Researcher: The binder covers a helical patch and the nearby C-terminal tail of an antitoxin Xre/MbcA/ParS-like toxin-binding domain-containing protein from Marinobacter.

The target is: MDSDQKAKELFEDALKNLFDGDEQLISRWLETPVPALAGESPQTLMGTPTGCEVLERYIKKLKYGDYS

The starting antibody Fv is: VH: QVQLVQSGAEVKKPGASVKVSCKASGYNFADYFMNWMRQAPGQGLEWMGWIFPVVIYPKYADKFQGRVTFTLDTSISTAYMELSRLRSDDTAVYYCARGPLVKNALDYWGQGTLVTVSS VL: DVVMTQSPLSLPVTLGQPASISCRSSQSLLHSDGNNYLHWYLQKPGQSPQLLIYKASNRFSGVPDRFSGSGSGTDFTLKISRVEAEDVGVYYCMQSAHKPYTFGQGTKLEIK

This is the structural model for those sequences.
Amino acid sequence: MDSDQKAKELFEDALKNLFDGDEQLISRWLETPVPALAGESPQTLMGTPTGCEVLERYIKKLKYGDYS
Amino acid sequence: QVQLVQSGAEVKKPGASVKVSCKASGYNFADYFMNWMRQAPGQGLEWMGWIFPVVIYPKYADKFQGRVTFTLDTSISTAYMELSRLRSDDTAVYYCARGPLVKNALDYWGQGTLVTVSS
Amino acid sequence: DVVMTQSPLSLPVTLGQPASISCRSSQSLLHSDGNNYLHWYLQKPGQSPQLLIYKASNRFSGVPDRFSGSGSGTDFTLKISRVEAEDVGVYYCMQSAHKPYTFGQGTKLEIK
């Protein structure tokens, strides 16, 4: 299993954790323009290496909580 | 400064509906879940559900499914909770509170809205 | 639903003395990600709840270090090393590991 496939699987697992396994919510979120992502959808960002880095940073922020 | 400001107290008759507003400021409204709780007089807290504003996706506690509706007006950073077919045991203070994730703690709360359902 | 049981329900404390509140859940709150989804709130008289401790042991921003949380799985404790007058109110534990999210009954802390 190459490193790109492993990273993709870890990202998908992180989303399931973030959204408590709610597949409908995850699907809608992936397609939705997000203001914190400069109006890009997560799905669109996943299409480029730079977009993946932006999305990964955003996911880490959500995962670890921003309580201020 | 993160702030959640709720609408004023309401007095309703059994069978009516009530709609409570929660206006957010000091943060990006779309990025945080909005949760709703209630607290009957002299009693503990009860979670009613949440809505995720960016996707306008509500989740309701089973107890309230079919009677509660969460809505948003993102242009004014405001969340709404509407509870229908009110009965006397719906008398409570209703709170909104934000959370950064589905399972995370509710870090900032509104001041509460007293809803009284008189029989 | 996960039942959250707090003890004691009433906690009179002498000013400057320690206080300890227990919260027990009917199901484990330890998630596969290694976090315990158990949180502590204080509701001061006439106010809305405020977050003290999140995920069992993390102090929320601005919370004094005399507050600490511990525990895992089903048994959790909130400790106040030296109670001050401003600590008066009702303390609630809350779980968000399982839906619906549920709260304990509350522990009323008061100065005797």

How do they meet?

Modeller: The structures and all changes in binding come from computation, not experiment. Binder residues carry H: or L: for the heavy or light chain, numbered sequentially along each, and target residues have no prefix. CDR-H1 and CDR-H2 cover the patch around Phe19, Leu25 and Trp29, while CDR-H3 reaches from Asn17 to Tyr67. H:Lys59 and L:Lys99 form salt bridges with Asp22 and Asp20, respectively.

Researcher: What happens with H:Val54 to Leu, H:Val55 to Thr and H:Asn104 to Ser?

Modeller: This variant is predicted to bind more tightly and becomes the baseline. In CDR-H2, H:Leu54 rests against Thr32 where valine met Val34. H:Thr55 trades Thr32 for Leu25, keeping Trp29 and its backbone hydrogen bond to Arg28. In CDR-H3, the smaller H:Ser104 largely releases Tyr67. The substitutions arrive together, so this comparison cannot credit any one.

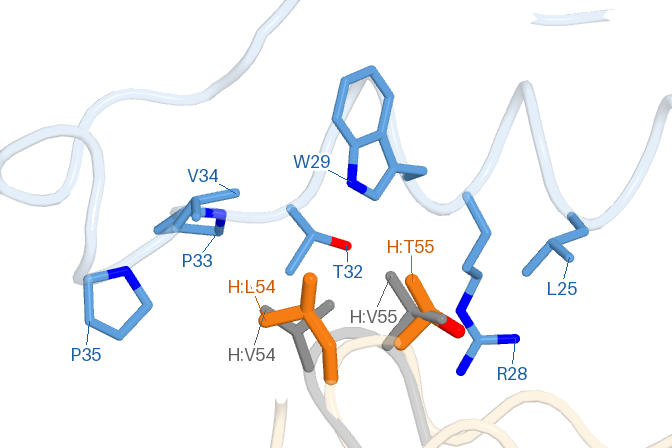
H:Val55 to Thr and H:Val54 to Leu near Arg28, Trp29, Thr32 and Val34, with old side chains gray, new ones orange and target residues blue. These views use one predicted model apiece and draw its polar contacts as dashes; the text follows the consensus of the predictions, so the two can differ.

Researcher: And H:Phe52 to Tyr?

Modeller: It is predicted to be advantageous and is carried forward. This CDR-H2 ring shifts its contact from Leu25 to Phe19. Elsewhere, H:Ser104 gains a hydrogen bond to Asp66 and H:Ala105 loses one to Tyr67. Aromatic pairing may help, but the added hydroxyl has no evident partner, so the cause is uncertain.

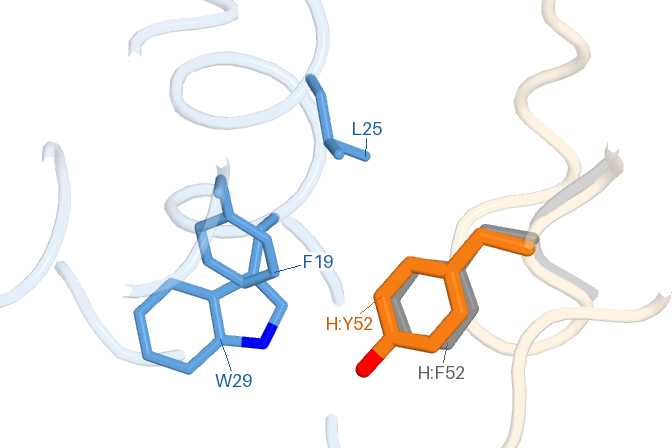
H:Phe52 to Tyr beside Phe19, Leu25 and Trp29.

Researcher: What about H:Phe33 to Tyr, H:Thr55 to Val and H:Pro100 to Arg?

Modeller: Predicted binding is about the same, so the baseline stays. In CDR-H3, H:Arg100 hydrogen-bonds to the backbone of Lys61 and Leu62, whereas proline lay against Gly65 and Asp66. However, H:Tyr33 in CDR-H1 draws away from Phe19 and Leu25, and H:Val55 lacks the bond to Arg28. Gains and losses may cancel.

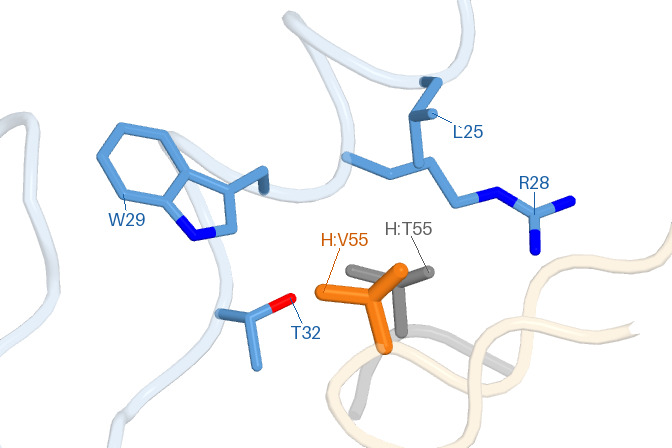
H:Thr55 to Val with Leu25, Arg28, Trp29 and Thr32.

Researcher: How do H:Leu54 to Val, H:Ile56 to Val and L:Ser96 to Asn fare?

Modeller: The variant underperforms in silico and is dropped. Leucine sits against Thr32 and Val34 in the baseline, and the shorter valine only grazes them. Either residue at H:56 merely brushes Arg28, and L:96 in CDR-L3 has no lasting contact. That points toward H:54 without isolating it.

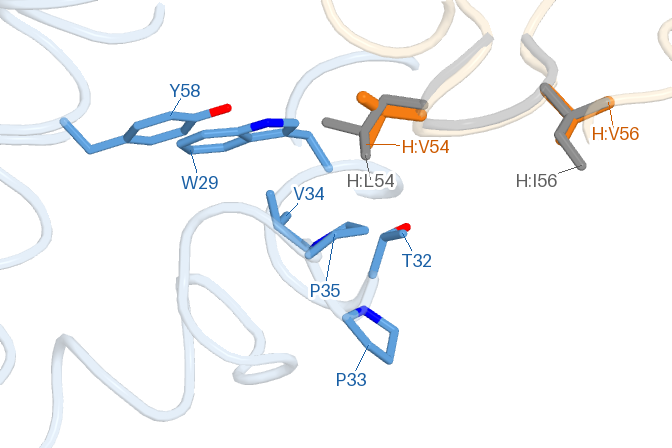
H:Leu54 to Val and H:Ile56 to Val with Trp29, Thr32 and Val34.

Researcher: And H:Phe33 to Met, H:Tyr57 to Thr and L:Tyr54 to Phe?

Modeller: They bring a large predicted loss and are set aside. H:Met33 gives up Phe19 and Leu25. In CDR-H2, H:Thr57 keeps Leu25 but loses Gln24 and the hydrogen bond to Asp22. Framework residue L:Phe54 still meets Tyr67, without a hydroxyl to bond to its backbone. The binder also shifts on the target, making blame hard to divide.

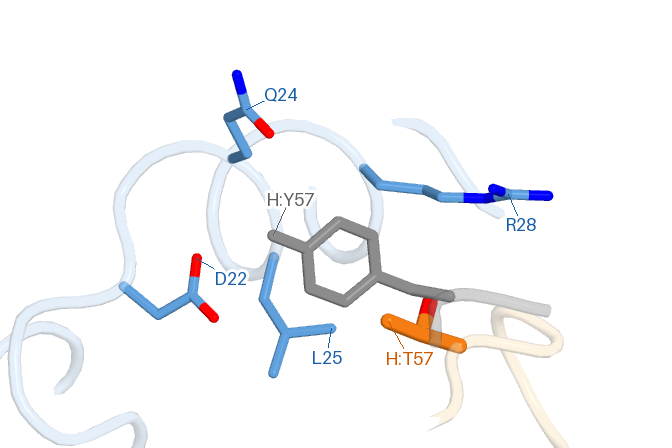
H:Tyr57 to Thr beside Asp22, Gln24, Leu25 and Arg28.

Researcher: What does H:Val102 to Pro do?

Modeller: It is predicted to be tolerated, leaving the baseline as it is. Proline retains this CDR-H3 position's contact with Phe19 but loses Asp20. A compact nonpolar group against the aromatic ring seems sufficient here.

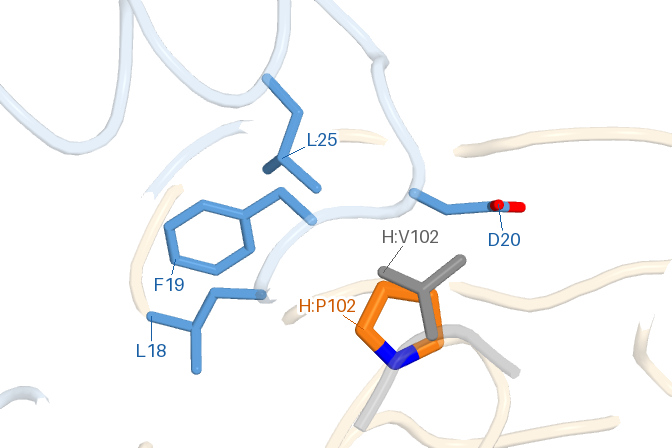
H:Val102 to Pro near Leu18, Phe19 and Asp20.

Researcher: And H:Tyr57 to Ala?

Modeller: That variant is far less likely to bind, by the model, so tyrosine stays. Its ring lies along Asp22, Gln24 and Leu25, and it hydrogen-bonds to Asp22. Alanine hardly reaches Leu25 and Arg28. This partly polar surface appears to reward a broad side chain with a hydrogen-bonding tip.

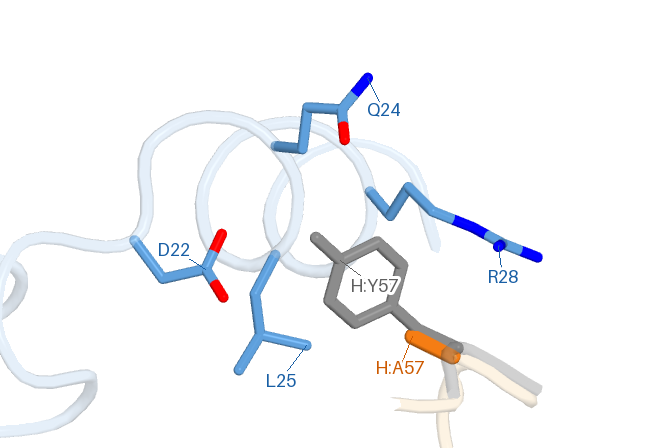
H:Tyr57 to Ala with Asp22, Gln24, Leu25 and Arg28.

Researcher: What comes of H:Thr55 to Val, H:Val102 to Pro and H:Ser104 to Tyr?

Modeller: The combination is neutral in silico and is not adopted. H:Val55 adds Thr32, H:Pro102 loses Asp20, and H:Tyr104 leans on Lys63 in place of serine's hydrogen bond to Asp66. Other Asp66 contacts vanish too, but new CDR-H1 contacts with Tyr58 and Leu62 may compensate.

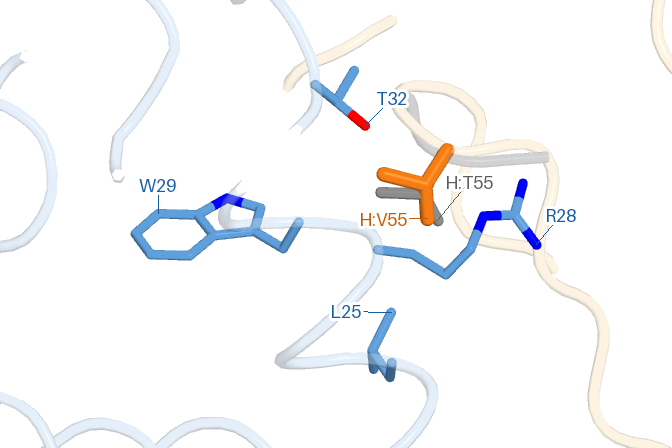
H:Thr55 to Val near Arg28, Trp29 and Thr32.

Researcher: How about H:Pro100 to Gln?

Modeller: The model predicts little change, and the baseline keeps proline. Glutamine remains against Asp66, loses Gly65 and hydrogen-bonds to the Tyr67 backbone. Such a bond may only repay the cost of taking polar groups out of water.

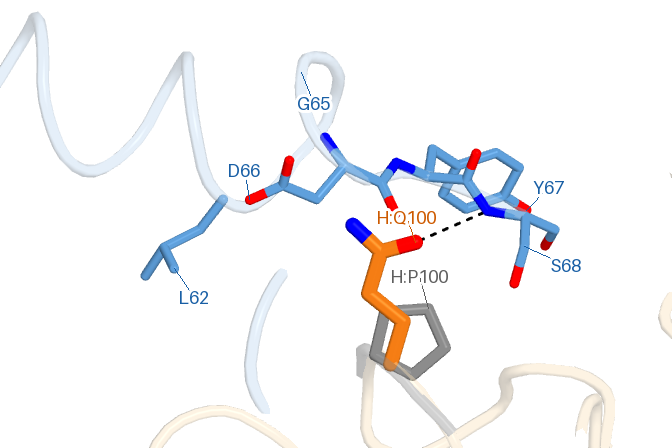
H:Pro100 to Gln beside Gly65, Asp66 and Tyr67.

Researcher: And H:Leu101 to Asn?

Modeller: This substitution is predicted to be damaging and is not kept. Leucine extends from CDR-H3 to Leu18, Leu62 and Asp66, while asparagine offers a hydrogen bond to Asp66 instead. That probably cannot replace nonpolar contact with the target's leucines.

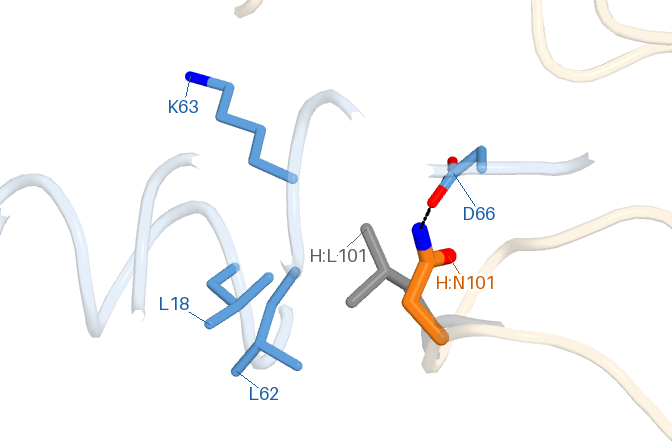
H:Leu101 to Asn among Leu18, Leu62, Lys63 and Asp66.

Researcher: What about H:Ser104 to Asn?

Modeller: The reversion is predicted to bind more weakly, so serine stays. Asparagine bonds to Tyr67 rather than Asp66, and the salt bridge from L:Lys55 to Asp66 disappears. Yet the tolerated variant containing H:Tyr104 loses those Asp66 interactions too, so they do not fully explain the result.

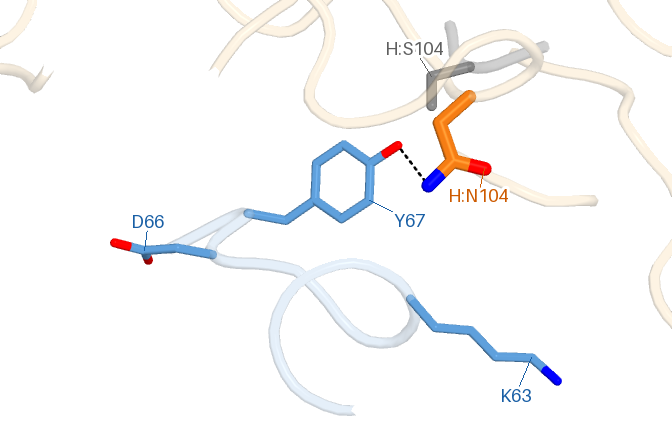
H:Ser104 to Asn near Lys63, Asp66 and Tyr67.

Researcher: And H:Thr55 to Val by itself?

Modeller: It is predicted to be tolerated, with no change of baseline. Valine keeps Arg28 and Trp29 and adds Thr32, though the backbone hydrogen bond to Arg28 goes. Both side chains are small and branched, suggesting that shape matters more here than the hydroxyl.

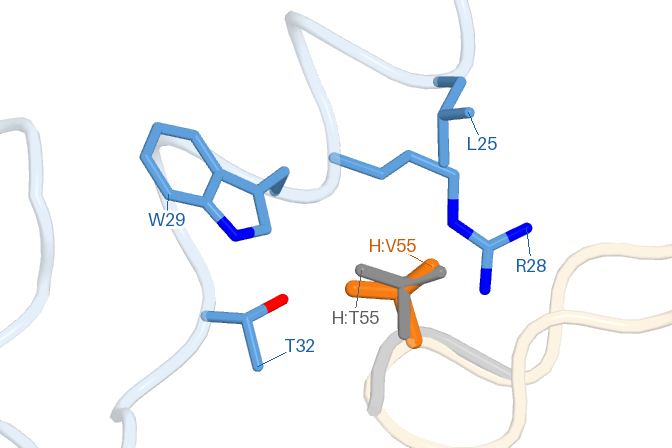
H:Thr55 to Val beside Leu25, Arg28, Trp29 and Thr32.

Researcher: What about H:Leu54 to Val by itself?

Modeller: It gives a predicted loss, and leucine is retained. Close contact with Thr32 and Val34 again becomes glancing, so leucine's extra reach probably matters at this target loop. This substitution could account for the earlier loss when it came with changes at H:56 and L:96.

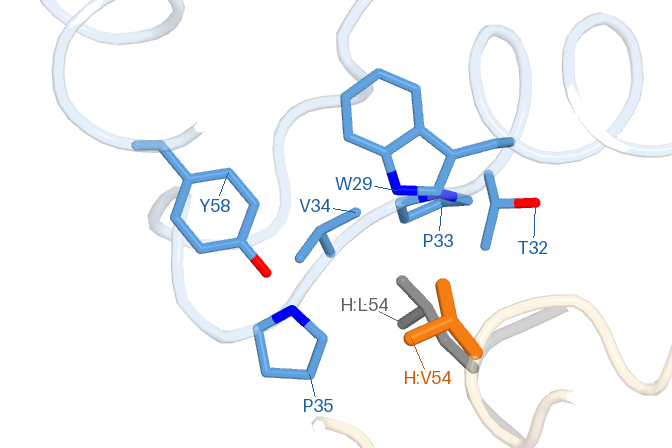
H:Leu54 to Val near Trp29, Thr32 and Val34.

Researcher: And H:Pro100 to Trp?

Modeller: This variant outperforms the baseline in silico and replaces it. Tryptophan preserves the Gly65 and Asp66 contacts while lying against Leu62 and hydrogen-bonding to its backbone. Its indole offers both a broad face and a donor, a pairing that may explain the advantage. Elsewhere, H:Lys103 and H:Ala105 gain bonds to the backbones of Asn17 and Ser68, respectively.

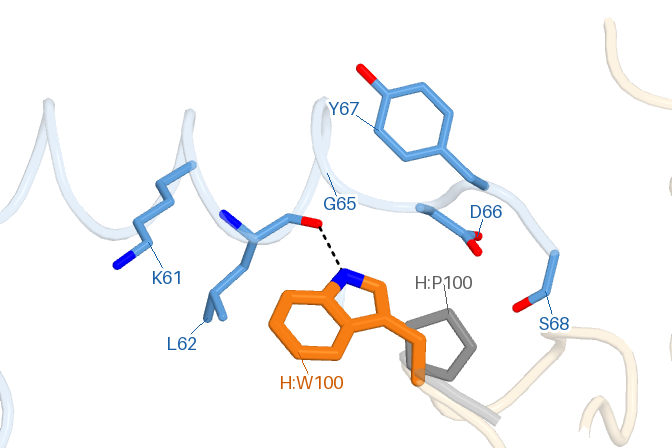
H:Pro100 to Trp with Leu62, Gly65, Asp66 and Ser68.

Researcher: How does H:Ala105 to Ser fare?

Modeller: Modelled binding is essentially unchanged, so alanine remains. Alanine touches Ser68 and bonds to it backbone to backbone. Serine also hydrogen-bonds to that backbone, apparently an even exchange between CDR-H3 and the target's terminus.

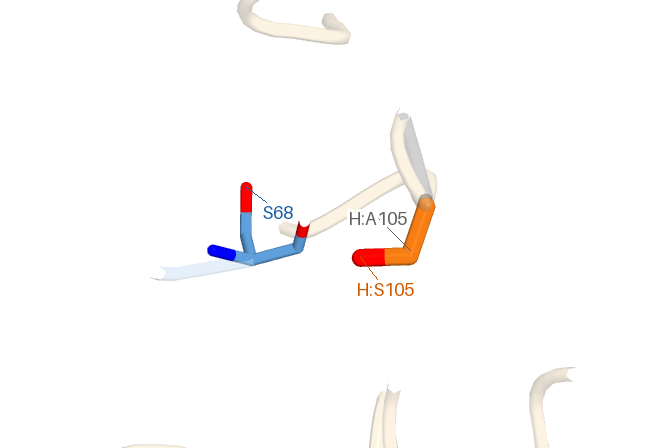
H:Ala105 to Ser beside Ser68.

Researcher: And H:Trp100 to Leu, H:Val102 to Pro and H:Ser104 to Tyr?

Modeller: This variant is predicted to bind much more weakly and is discarded. H:Leu100 only skims Leu62 and lacks tryptophan's hydrogen bond. H:Pro102 loses Asp20, and H:Tyr104 leaves Asp66 for Lys63 and Tyr67. Those latter substitutions are tolerated in an earlier background, so removing tryptophan is the likeliest cause, though it is not isolated.

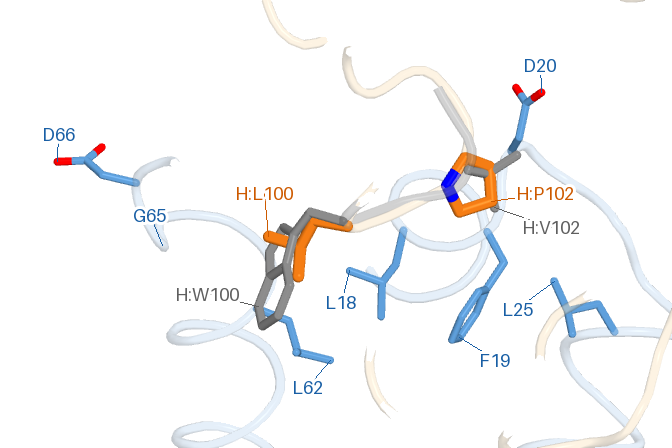
H:Trp100 to Leu and H:Val102 to Pro with Phe19, Asp20, Leu62 and Asp66.

Researcher: What does H:Leu54 to Asp do?

Modeller: It is predicted to be severely damaging, and leucine stays. Leucine rests on Thr32, but the aspartate variant cannot be placed reliably on the target, so there are no new contacts to interpret. A short, charged side chain plausibly suits this largely nonpolar loop poorly.

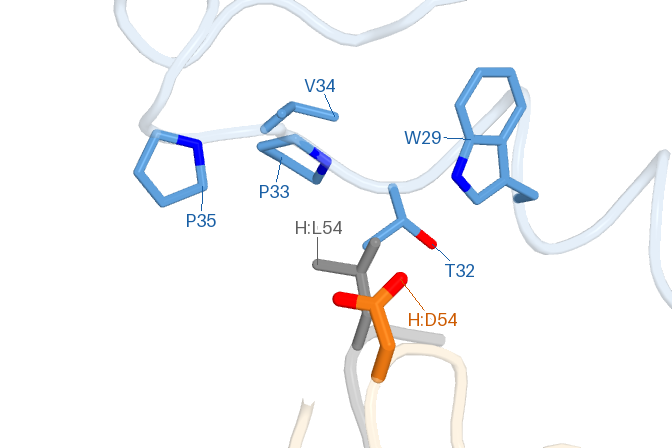
H:Leu54 to Asp with Trp29, Thr32, Pro33 and Val34.

Researcher: And L:His31 to Gly?

Modeller: It makes no clear predicted difference, so the baseline holds. This CDR-L1 histidine only brushes Asn17 and Asp20, and glycine makes no persistent contact. There seems to be little to lose.

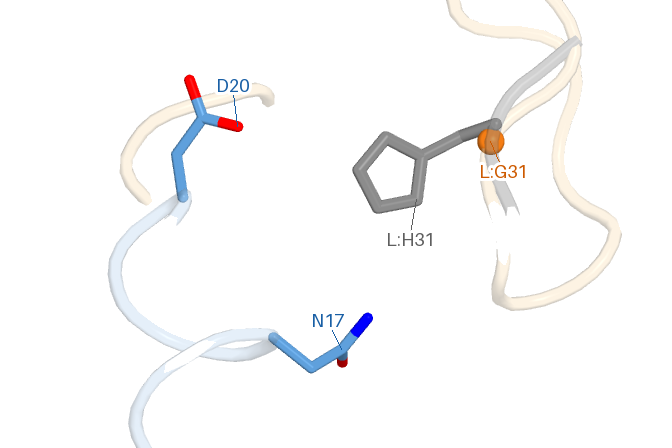
L:His31 to Gly near Asn17 and Asp20.

Researcher: Which design comes out best overall?

Modeller: The one carrying H:Phe52 to Tyr, H:Val54 to Leu, H:Val55 to Thr, H:Pro100 to Trp and H:Asn104 to Ser. It shows a large predicted gain over the start, with a confidently modelled interface.

Its sequence is: VH: QVQLVQSGAEVKKPGASVKVSCKASGYNFADYFMNWMRQAPGQGLEWMGWIYPLTIYPKYADKFQGRVTFTLDTSISTAYMELSRLRSDDTAVYYCARGWLVKSALDYWGQGTLVTVSS VL: DVVMTQSPLSLPVTLGQPASISCRSSQSLLHSDGNNYLHWYLQKPGQSPQLLIYKASNRFSGVPDRFSGSGSGTDFTLKISRVEAEDVGVYYCMQSAHKPYTFGQGTKLEIK

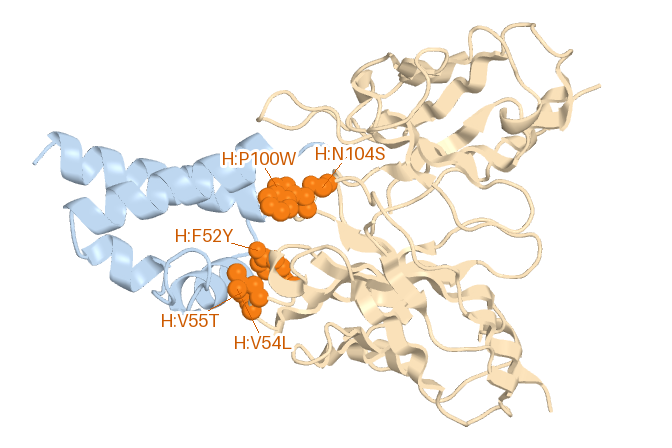
The whole final complex, with the target pale blue, the binder pale orange and side chains that differ from the start as orange spheres.

Researcher: What does this target want from a binder?

Modeller: The predictions favor heavy-chain aromatic and nonpolar residues with enough reach: H:Tyr57 across Asp22, Gln24 and Leu25, H:Leu54 at Thr32, H:Trp100 against Leu62 and its backbone, and H:Leu101 on Leu18 and Leu62. They prefer serine to asparagine at H:104, and tyrosine to phenylalanine at H:52, although that ring ends up back on Leu25 and its advantage remains unexplained. H:Phe33 covers Phe19 and Leu25, while binder lysines pair with Asp20, Asp22 and Asp66, but no variant isolates their contributions.

The model allows some freedom at H:55, H:102, H:105 and L:31. It disfavors shrinking H:57, putting a shorter or acidic residue at H:54, and trading the nonpolar contact at H:101 for a hydrogen bond.